Side-chain substitutions in a minibinder against DarP

The target was the dual-action ribosomal maturation protein DarP from Betaproteobacteria: MEDDDFISKTRRKKQSHDIQSLGVALTKLSAEQLARFNLPETLLDALIEAKRFTKHEAVRRHAQYIGRIMRDMDVEPIAAQLAALNAPTNRDTALFHLAERWRTDLMADPSTIPAFALEFPGVDERRLSDLIEAAKKERAAEKPPKHFRELFHVINDAVRKGQA

The starting design was a 73-residue minibinder: MSLVERFFDPSDTSPTNMELRSDFYAWNPGNSTLESLLRAARNMIEDADPDDAEEIAVLERVRDRLEAAIAAQ

Folding the sequences together gives this model.
């Protein structure tokens, strides 16, 4: 009996942590995406309310509230549906690698910026140039790769818009 | 296989895992050591948005694997 109680308490703490992470992931979805999950109204309302918070402490506190709601329900269908929603397609993988190759090429030879902009119209060439320069400075100074990572997002967004 | 690929879960196809793996691989190609990768992981954890639980979870898993690999040397 004591072993069952100890195991149960440990498992409950572990499950609570997993549920908290799932709740945080759900807060990143749009209202239209959330509507597809067939969520209880209480949970759906809490997830939509989360979008109004911008301060870190309020966001964290509200995420804990969402976690408490979710502990009273079967979350496995939600976890499975979220995983399926986030699974990349073969096209997503190809576009990701195209963006990777362009980030590498642009960092190695910034004179290729006009070629990128010709292939992906609408990209901000000035922003690309500024991000490349900042990323090179970060690398030389051994700083965290903040601009290098932002450069990927700018490239990836341009590449994905070109698919449309 | 590059040194970076040892410390990322190859079955995790989430955008967060794929982007972080790419960032680690491309940031200093050809010059990575266990120690430089661990330093990068720790720096990125410190710099991360504390509310981005998914990114922090991936980074902490990578850090823990790197620490274990260094301890096993």
């Amino acid at each position: 009996m004591e072993d069952d109680d100890f195991i149960s308490k440990t498992r409950r703490k572990k499950q609570s942590h997993d549920i908290q992470s799932l709740g945080v992931a759900l807060t990143k979805l749009s209202a239209e995406q959330l509507a597809r999950f067939n969520l209880p109204e209480t949970l759906l309302d809490a997830l939509i309310e989360a979008k109004r918070f911008t301060k870190h402490e309020a966001v964290r506190r509200h995420a804990q509230y969402i976690g408490r709601i979710m502990r009273d329900m079967d979350v496995e269908p939600i976890a499975a549906q979220l995983a399926a929603l986030n699974a990349p397609t073969n096209r997503d993988t190809a576009l990701f690698h195209l963006a990777e190759r362009w980030r590498t090429d642009l960092m190695a030879d910034p004179s290729t910026i006009p070629a990128f902009a010709l292939e992906f119209p609408g990209v901000d060439e000035r922003r690309l140039s500024d991000l490349i320069e900042a990323a090179k400075k970060e690398r030389a100074a051994e700083k965290p790769p903040k601009h290098f990572r932002e450069l990927f997002h700018v490239i990836n967004d341009a590449v994905r818009k070109g698919q449309a | 296989m590059s040194l970076v690929e040892r410390f990322f879960d190859p079955s995790d196809t989430s955008p967060t895992n794929m982007e972080l793996r790419s960032d680690f691989y491309a940031w200093n190609p050809g010059n990575s050591t266990l120690e430089s990768l661990l330093r990068a992981a720790r720096n990125m954890i410190e710099d991360a948005d504390p509310d981005d639980a998914e990114e922090i979870a991936v980074l902490e898993r990578v850090r823990d694997r790197l620490e274990a690999a260094i301890a096993a040397q």

The site combined a helical surface of DarP, bearing Phe96, Phe148 and Phe152 among charged residues such as Glu100, Arg103, Arg139 and Arg149, with a loop containing Pro144 and Pro145. The binder's second helix lay across the phenylalanines, while its third met the proline loop. Every structure and outcome below was computed, and none was measured.

1. The first variant combined Glu19 to Gln, Ser22 to Gly and Glu55 to Asn, and the calculation strongly disfavored it. In the starting binder, Glu19 rested against target Phe152, Ser22 hydrogen-bonded to target Glu100 and Arg103, and Glu55 paired with target Arg149. The variant gave up a hydroxyl and two negative charges, but it could not be placed reliably, and the cost of each substitution remained unknown.

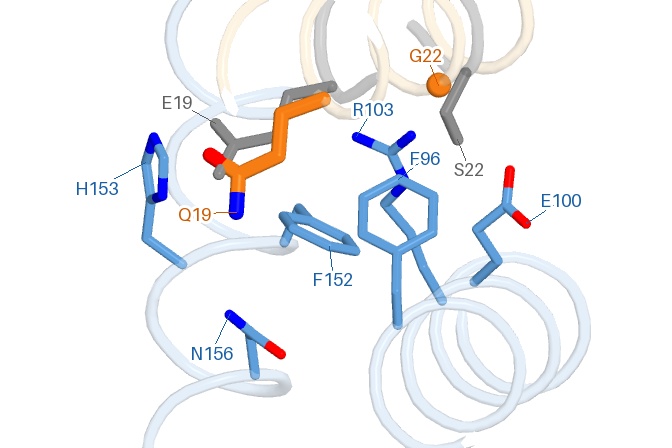
Ser22 to Gly and Glu19 to Gln are overlaid on the earlier pose, with old side chains gray, new ones orange, and target Phe96, Glu100, Arg103, Phe152 and neighbors blue. Only one of the repeated predictions is pictured each time, with dashes for its possible hydrogen bonds; the text goes by what most predictions agree on, which may be fewer bonds.

2. Met44 to His, in the third helix, had a large negative predicted effect. The methionine had lain against target Pro145, whereas the histidine variant had no dependable binding mode. A flexible, nonpolar chain probably suited the proline ring better than a rigid, polar imidazole.

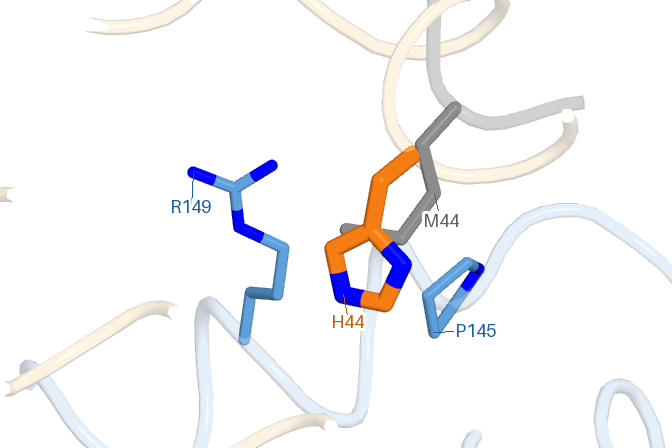
Met44 to His is shown beside target Pro145 and Arg149.

3. Met44 to Lys, Asp47 to Ser and Glu55 to Asp together made the design far less likely to bind, by the model. The original residues had met target Pro145, Pro144 and Lys146, and Arg149, respectively. No trustworthy complex emerged, so a charge beside the proline and disrupted salt bridges were only possible explanations.

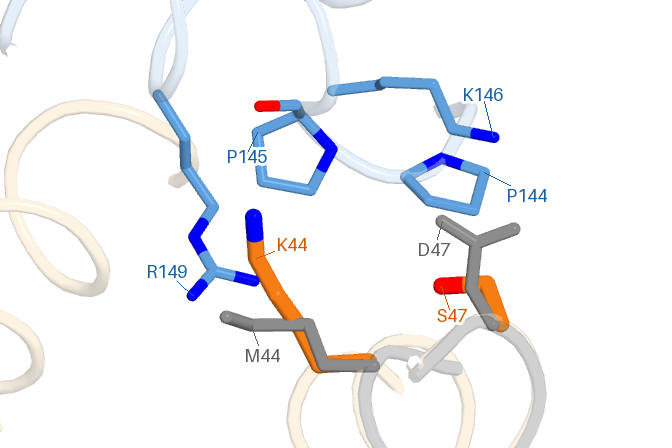
Met44 to Lys and Asp47 to Ser are overlaid on the earlier pose near target Pro144, Pro145, Lys146 and Arg149.

4. Asp49 to Gln was predicted to be harmless, though no improvement. Neither side chain at this loop position touched the target consistently. Binder Asp51 lost its contacts with target His56, which suggested that they mattered little. The starting design remained the running best.

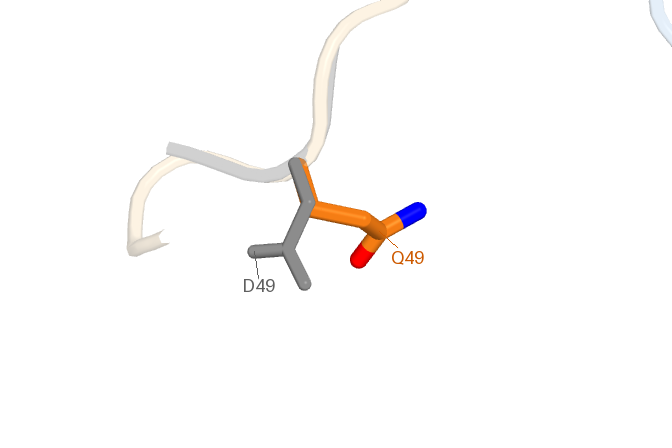
Asp49 to Gln is shown with the old binder overlaid on the new pose and no target residue close enough to draw.

5. Tyr25 to Arg, in the second helix, was favored by the calculation and became part of the running best. The tyrosine had made no lasting contact, but the long, positively charged arginine formed a salt bridge with target Glu100. Binder Asn43 also gained a hydrogen bond to the backbone of target Glu142, while the Asp51 contacts with target His56 disappeared. Either new interaction may have contributed.

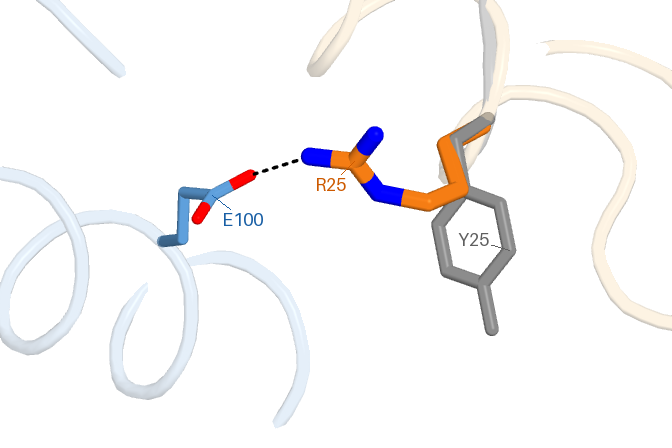
Tyr25 to Arg is shown with target Glu100.

6. Thr13 to Trp, Trp27 to Asp and Glu55 to Gln were predicted to destabilize the complex severely. Thr13 had touched target Pro88, Glu55 had paired with target Arg149, and Trp27 had nestled among target Glu138, Arg139, Pro145 and Phe148. Putting a small acid in place of that large ring was a plausible cause, although it was not isolated and the variant's placement was uncertain.

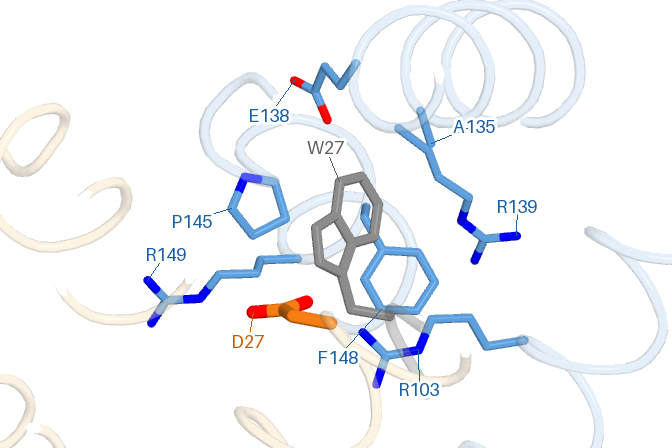
Trp27 to Asp is overlaid on the earlier pose among target residues including Glu138, Arg139, Pro145 and Phe148.

7. For Trp27 to Phe alone, the predicted effect was negative. The smaller ring kept the same four packing partners and the backbone hydrogen bond to target Arg139. Elsewhere, binder Met44 gained contact with target Arg149, and Asn43 lost its bond to target Glu142. These modest differences did not clearly explain the decline.

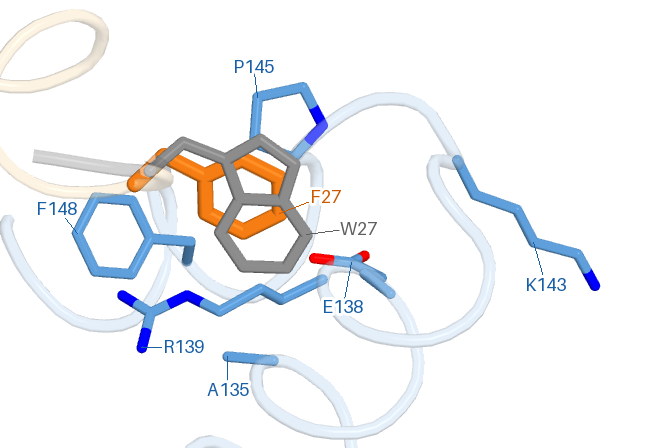
Trp27 to Phe is shown with target residues including Glu138, Arg139, Pro145 and Phe148.

8. The calculation heavily disfavored Glu19 to Asn. In the running best, the glutamate stretched along target Phe96 and Phe152, but with asparagine no convincing arrangement was found. The shorter side chain may have fallen short of this aromatic surface, and asparagine is also a poorer helix former.

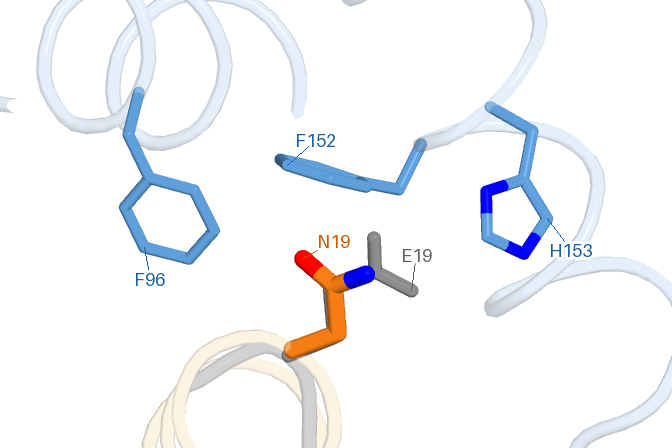
Glu19 to Asn is overlaid on the earlier pose beside target Phe96, Phe152 and His153.

9. Ser22 to Arg was predicted to be harmful. Serine had hydrogen-bonded to both Glu100 and Arg103 of the target, whereas arginine leaned on target Glu100 and Phe152 and brought its positive charge close to Arg103. The binder shifted, pulling Thr13 off target Pro88, and Met18 and Glu19 off target Phe96. Bulk and repulsion probably both played a part.

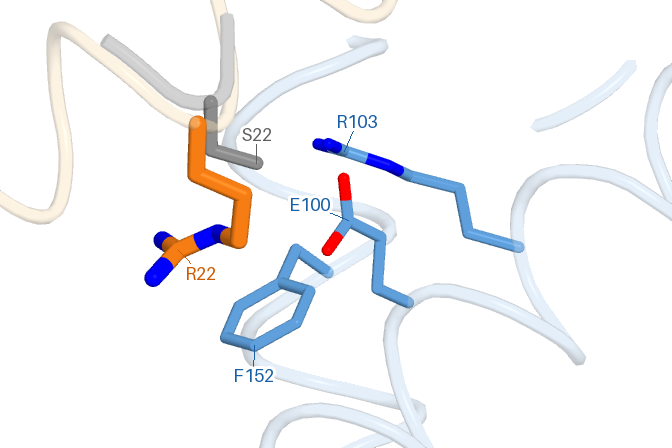
Ser22 to Arg is shown with target Glu100, Arg103 and Phe152, the old binder overlaid on the new pose.

10. Thr13 to Phe, Arg25 to Glu and Asn43 to Asp had a neutral predicted effect and were not kept. Phe13 and Asp43 still touched target Pro88 and Pro144, respectively. Position 25 lost its salt bridge to target Glu100, and target Glu142 lost its bonds to binder residues 39 and 43. Either the larger nonpolar group at position 13 compensated, or those polar links were dispensable.

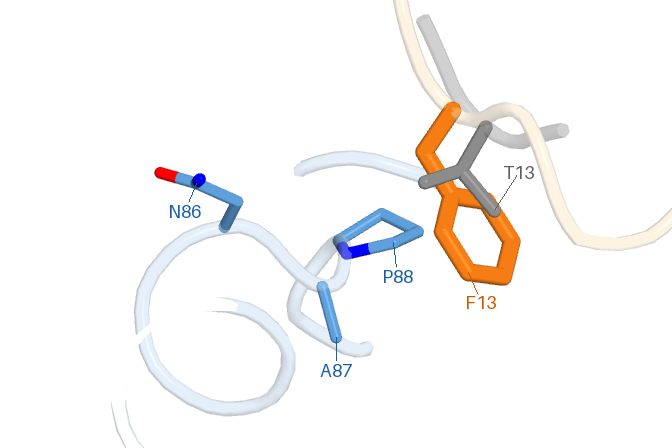
Thr13 to Phe is shown beside target Asn86, Ala87 and Pro88.

11. With Ala40 to Met, the design was more likely to bind, by the model, and the substitution joined Arg25 in the running best. Alanine had no persistent contact, and methionine only grazed target Pro145. Nearby Met44 gained packing against target Arg149, while Ala26 lost its backbone bond to target Arg139 and Asn43 left target Pro144. Better nonpolar filling along the third helix was possible, but the contacts gave no clear explanation.

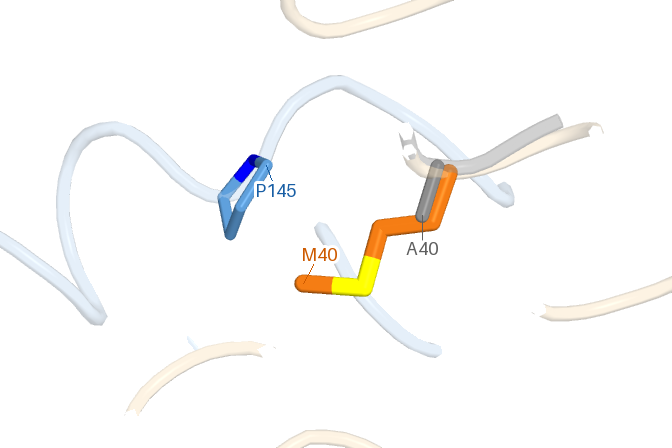
Ala40 to Met is shown with target Pro145.

12. Met44 to Glu was predicted to destabilize the complex. The glutamate stayed against target Pro145 and replaced packing on target Arg149 with a salt bridge. Binder Ala26 and Met40 gained contacts too, but Arg39 and Asn43 let go of target Glu142, and Glu19 left target Phe96. The new ion pair apparently did not repay those losses or the cost of a charge beside the proline.

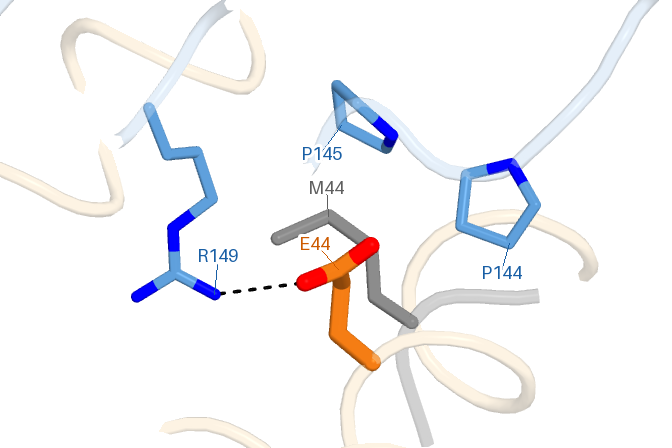
Met44 to Glu is shown with target Pro144, Pro145 and Arg149.

13. Ala26 to Gly, Trp27 to Phe and Asn28 to Leu had a positive predicted effect, and all three were carried forward. Gly26 traded alanine's contact with target Phe148 for a backbone hydrogen bond to target Arg139. Phe27 retained the tryptophan's partners, and Leu28 lost the asparagine's faint touch on Arg139. Since Phe27 alone had been disfavored, its value seemed to depend on its new neighbors or on the earlier addition of Met40.

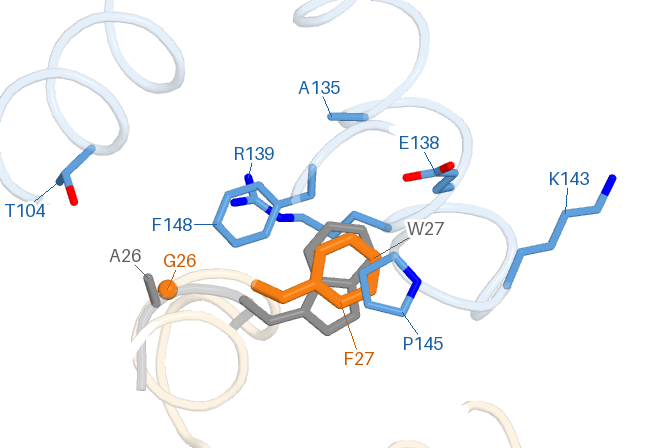
Trp27 to Phe and Ala26 to Gly are shown among target residues including Glu138, Arg139, Pro145 and Phe148.

14. Met18 to Tyr, Ser22 to Gly and Phe27 to Val were predicted to be very harmful. Tyr18 reached target Pro88 as well as Phe96. Gly22, however, had only a backbone bond to target Arg103 in place of serine's network, and Val27 touched target Pro145 and Phe148 without reaching Glu138 or Arg139. The two smaller residues were the likelier culprits, though their effects could not be separated.

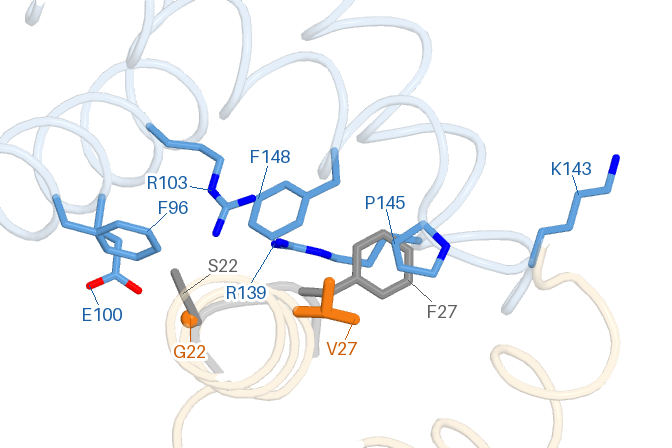
Phe27 to Val and Ser22 to Gly are shown with target residues including Glu100, Arg103, Pro145 and Phe148.

15. Phe27 to Met was disfavored by the calculation. Methionine met the same four target residues, and binder Met40 settled against target Pro145. However, the backbone bond to target Arg139 was lost, as was the bond from Asn43 to target Glu142. A flat ring may have held this region in place better than a flexible chain.

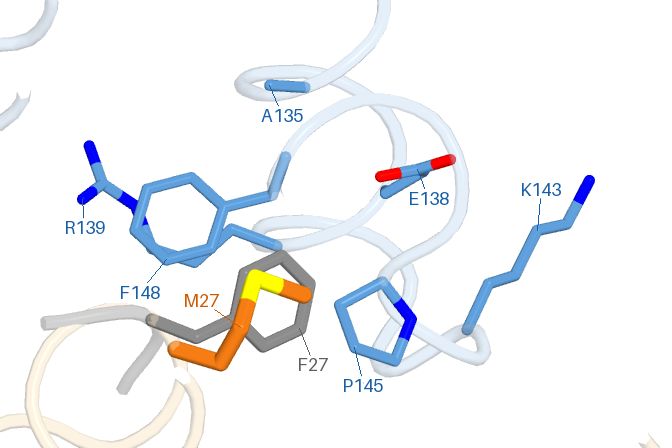
Phe27 to Met is shown among target residues including Glu138, Arg139, Pro145 and Phe148.

16. Phe27 to Tyr left the design about as likely to bind, by the model, so phenylalanine stayed. Tyrosine preserved the ring packing and hydrogen-bonded to the target backbone at Glu138, Arg139 and Lys143. Binder Met40 gained contact with target Pro145, while Gly26 lost its bond to target Arg139. That loss, with the cost of stripping water from the hydroxyl, may have offset the gains.

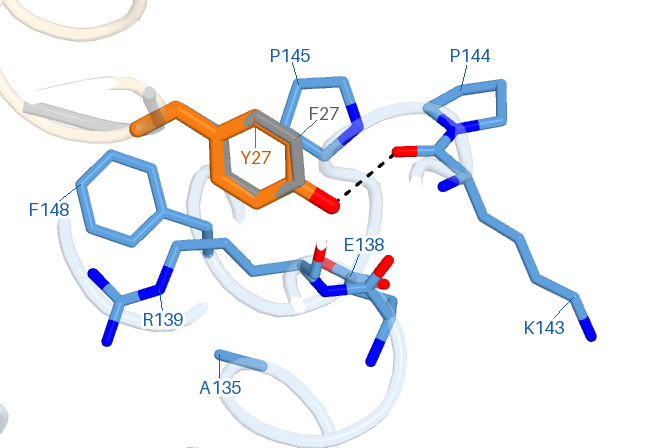
Phe27 to Tyr is shown with target Glu138, Arg139, Lys143 and neighbors, the old binder overlaid on the new pose.

17. For Asp23 to Gln, Phe27 to Ala and Asn43 to Met, the predicted effect was strongly negative. Asp23 had formed salt bridges with target Arg103 and Arg149, whereas neutral glutamine only packed against and hydrogen-bonded to Arg149. Ala27 retained just target Phe148, and Met43 exchanged a hydrogen bond for packing along target Glu142 to Pro144. Losing both the charge and the ring probably outweighed that added surface.

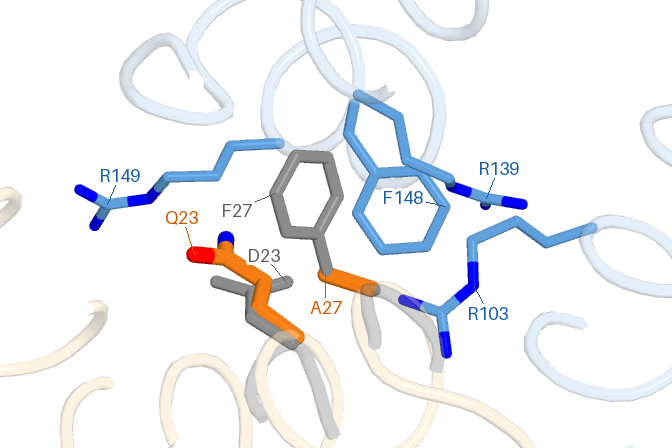
Phe27 to Ala and Asp23 to Gln are shown with target Arg103, Arg139, Phe148 and Arg149, the old binder overlaid on the new pose.

The best design overall was variant 13, which the calculation strongly favored over the start and modelled with a confident interface. It carried Tyr25 to Arg, Ala26 to Gly, Trp27 to Phe, Asn28 to Leu and Ala40 to Met.

Its sequence was: MSLVERFFDPSDTSPTNMELRSDFRGFLPGNSTLESLLRMARNMIEDADPDDAEEIAVLERVRDRLEAAIAAQ

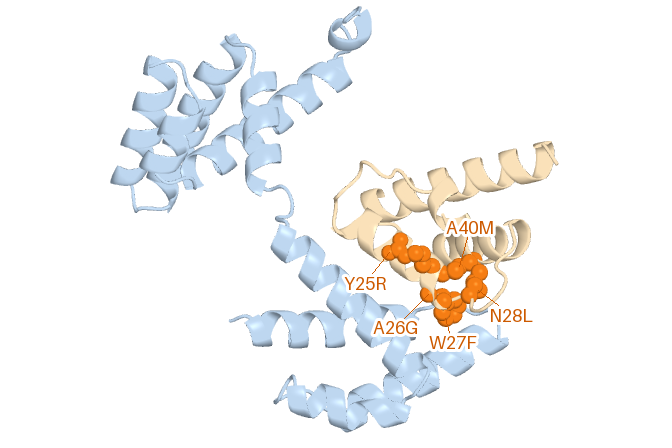
The whole final complex is shown with the target pale blue, the binder pale orange and side chains that differ from the start as orange spheres.

Taken together, the predictions favored an interface centered on the binder's second helix. Position 27 did best with an aromatic ring against target Glu138, Arg139, Pro145 and Phe148: Trp in the earlier background, and Phe or Tyr in the final one. The preferred designs also kept a long Glu19 beside target Phe152, a small, hydrogen-bonding Ser22 at target Glu100 and Arg103, and acidic Asp23 and Glu55 facing the target's arginines, although those two acids were never changed alone. Arg25 opposite target Glu100 was predicted to be helpful but did not appear essential. On the third helix, the model preferred methionines at positions 40 and 44, near target Pro145.

The predictions argued against a nonaromatic residue at binder position 27, a bulky cation at 22, a short amide at 19, and polar or charged residues at 44, even one that added a salt bridge.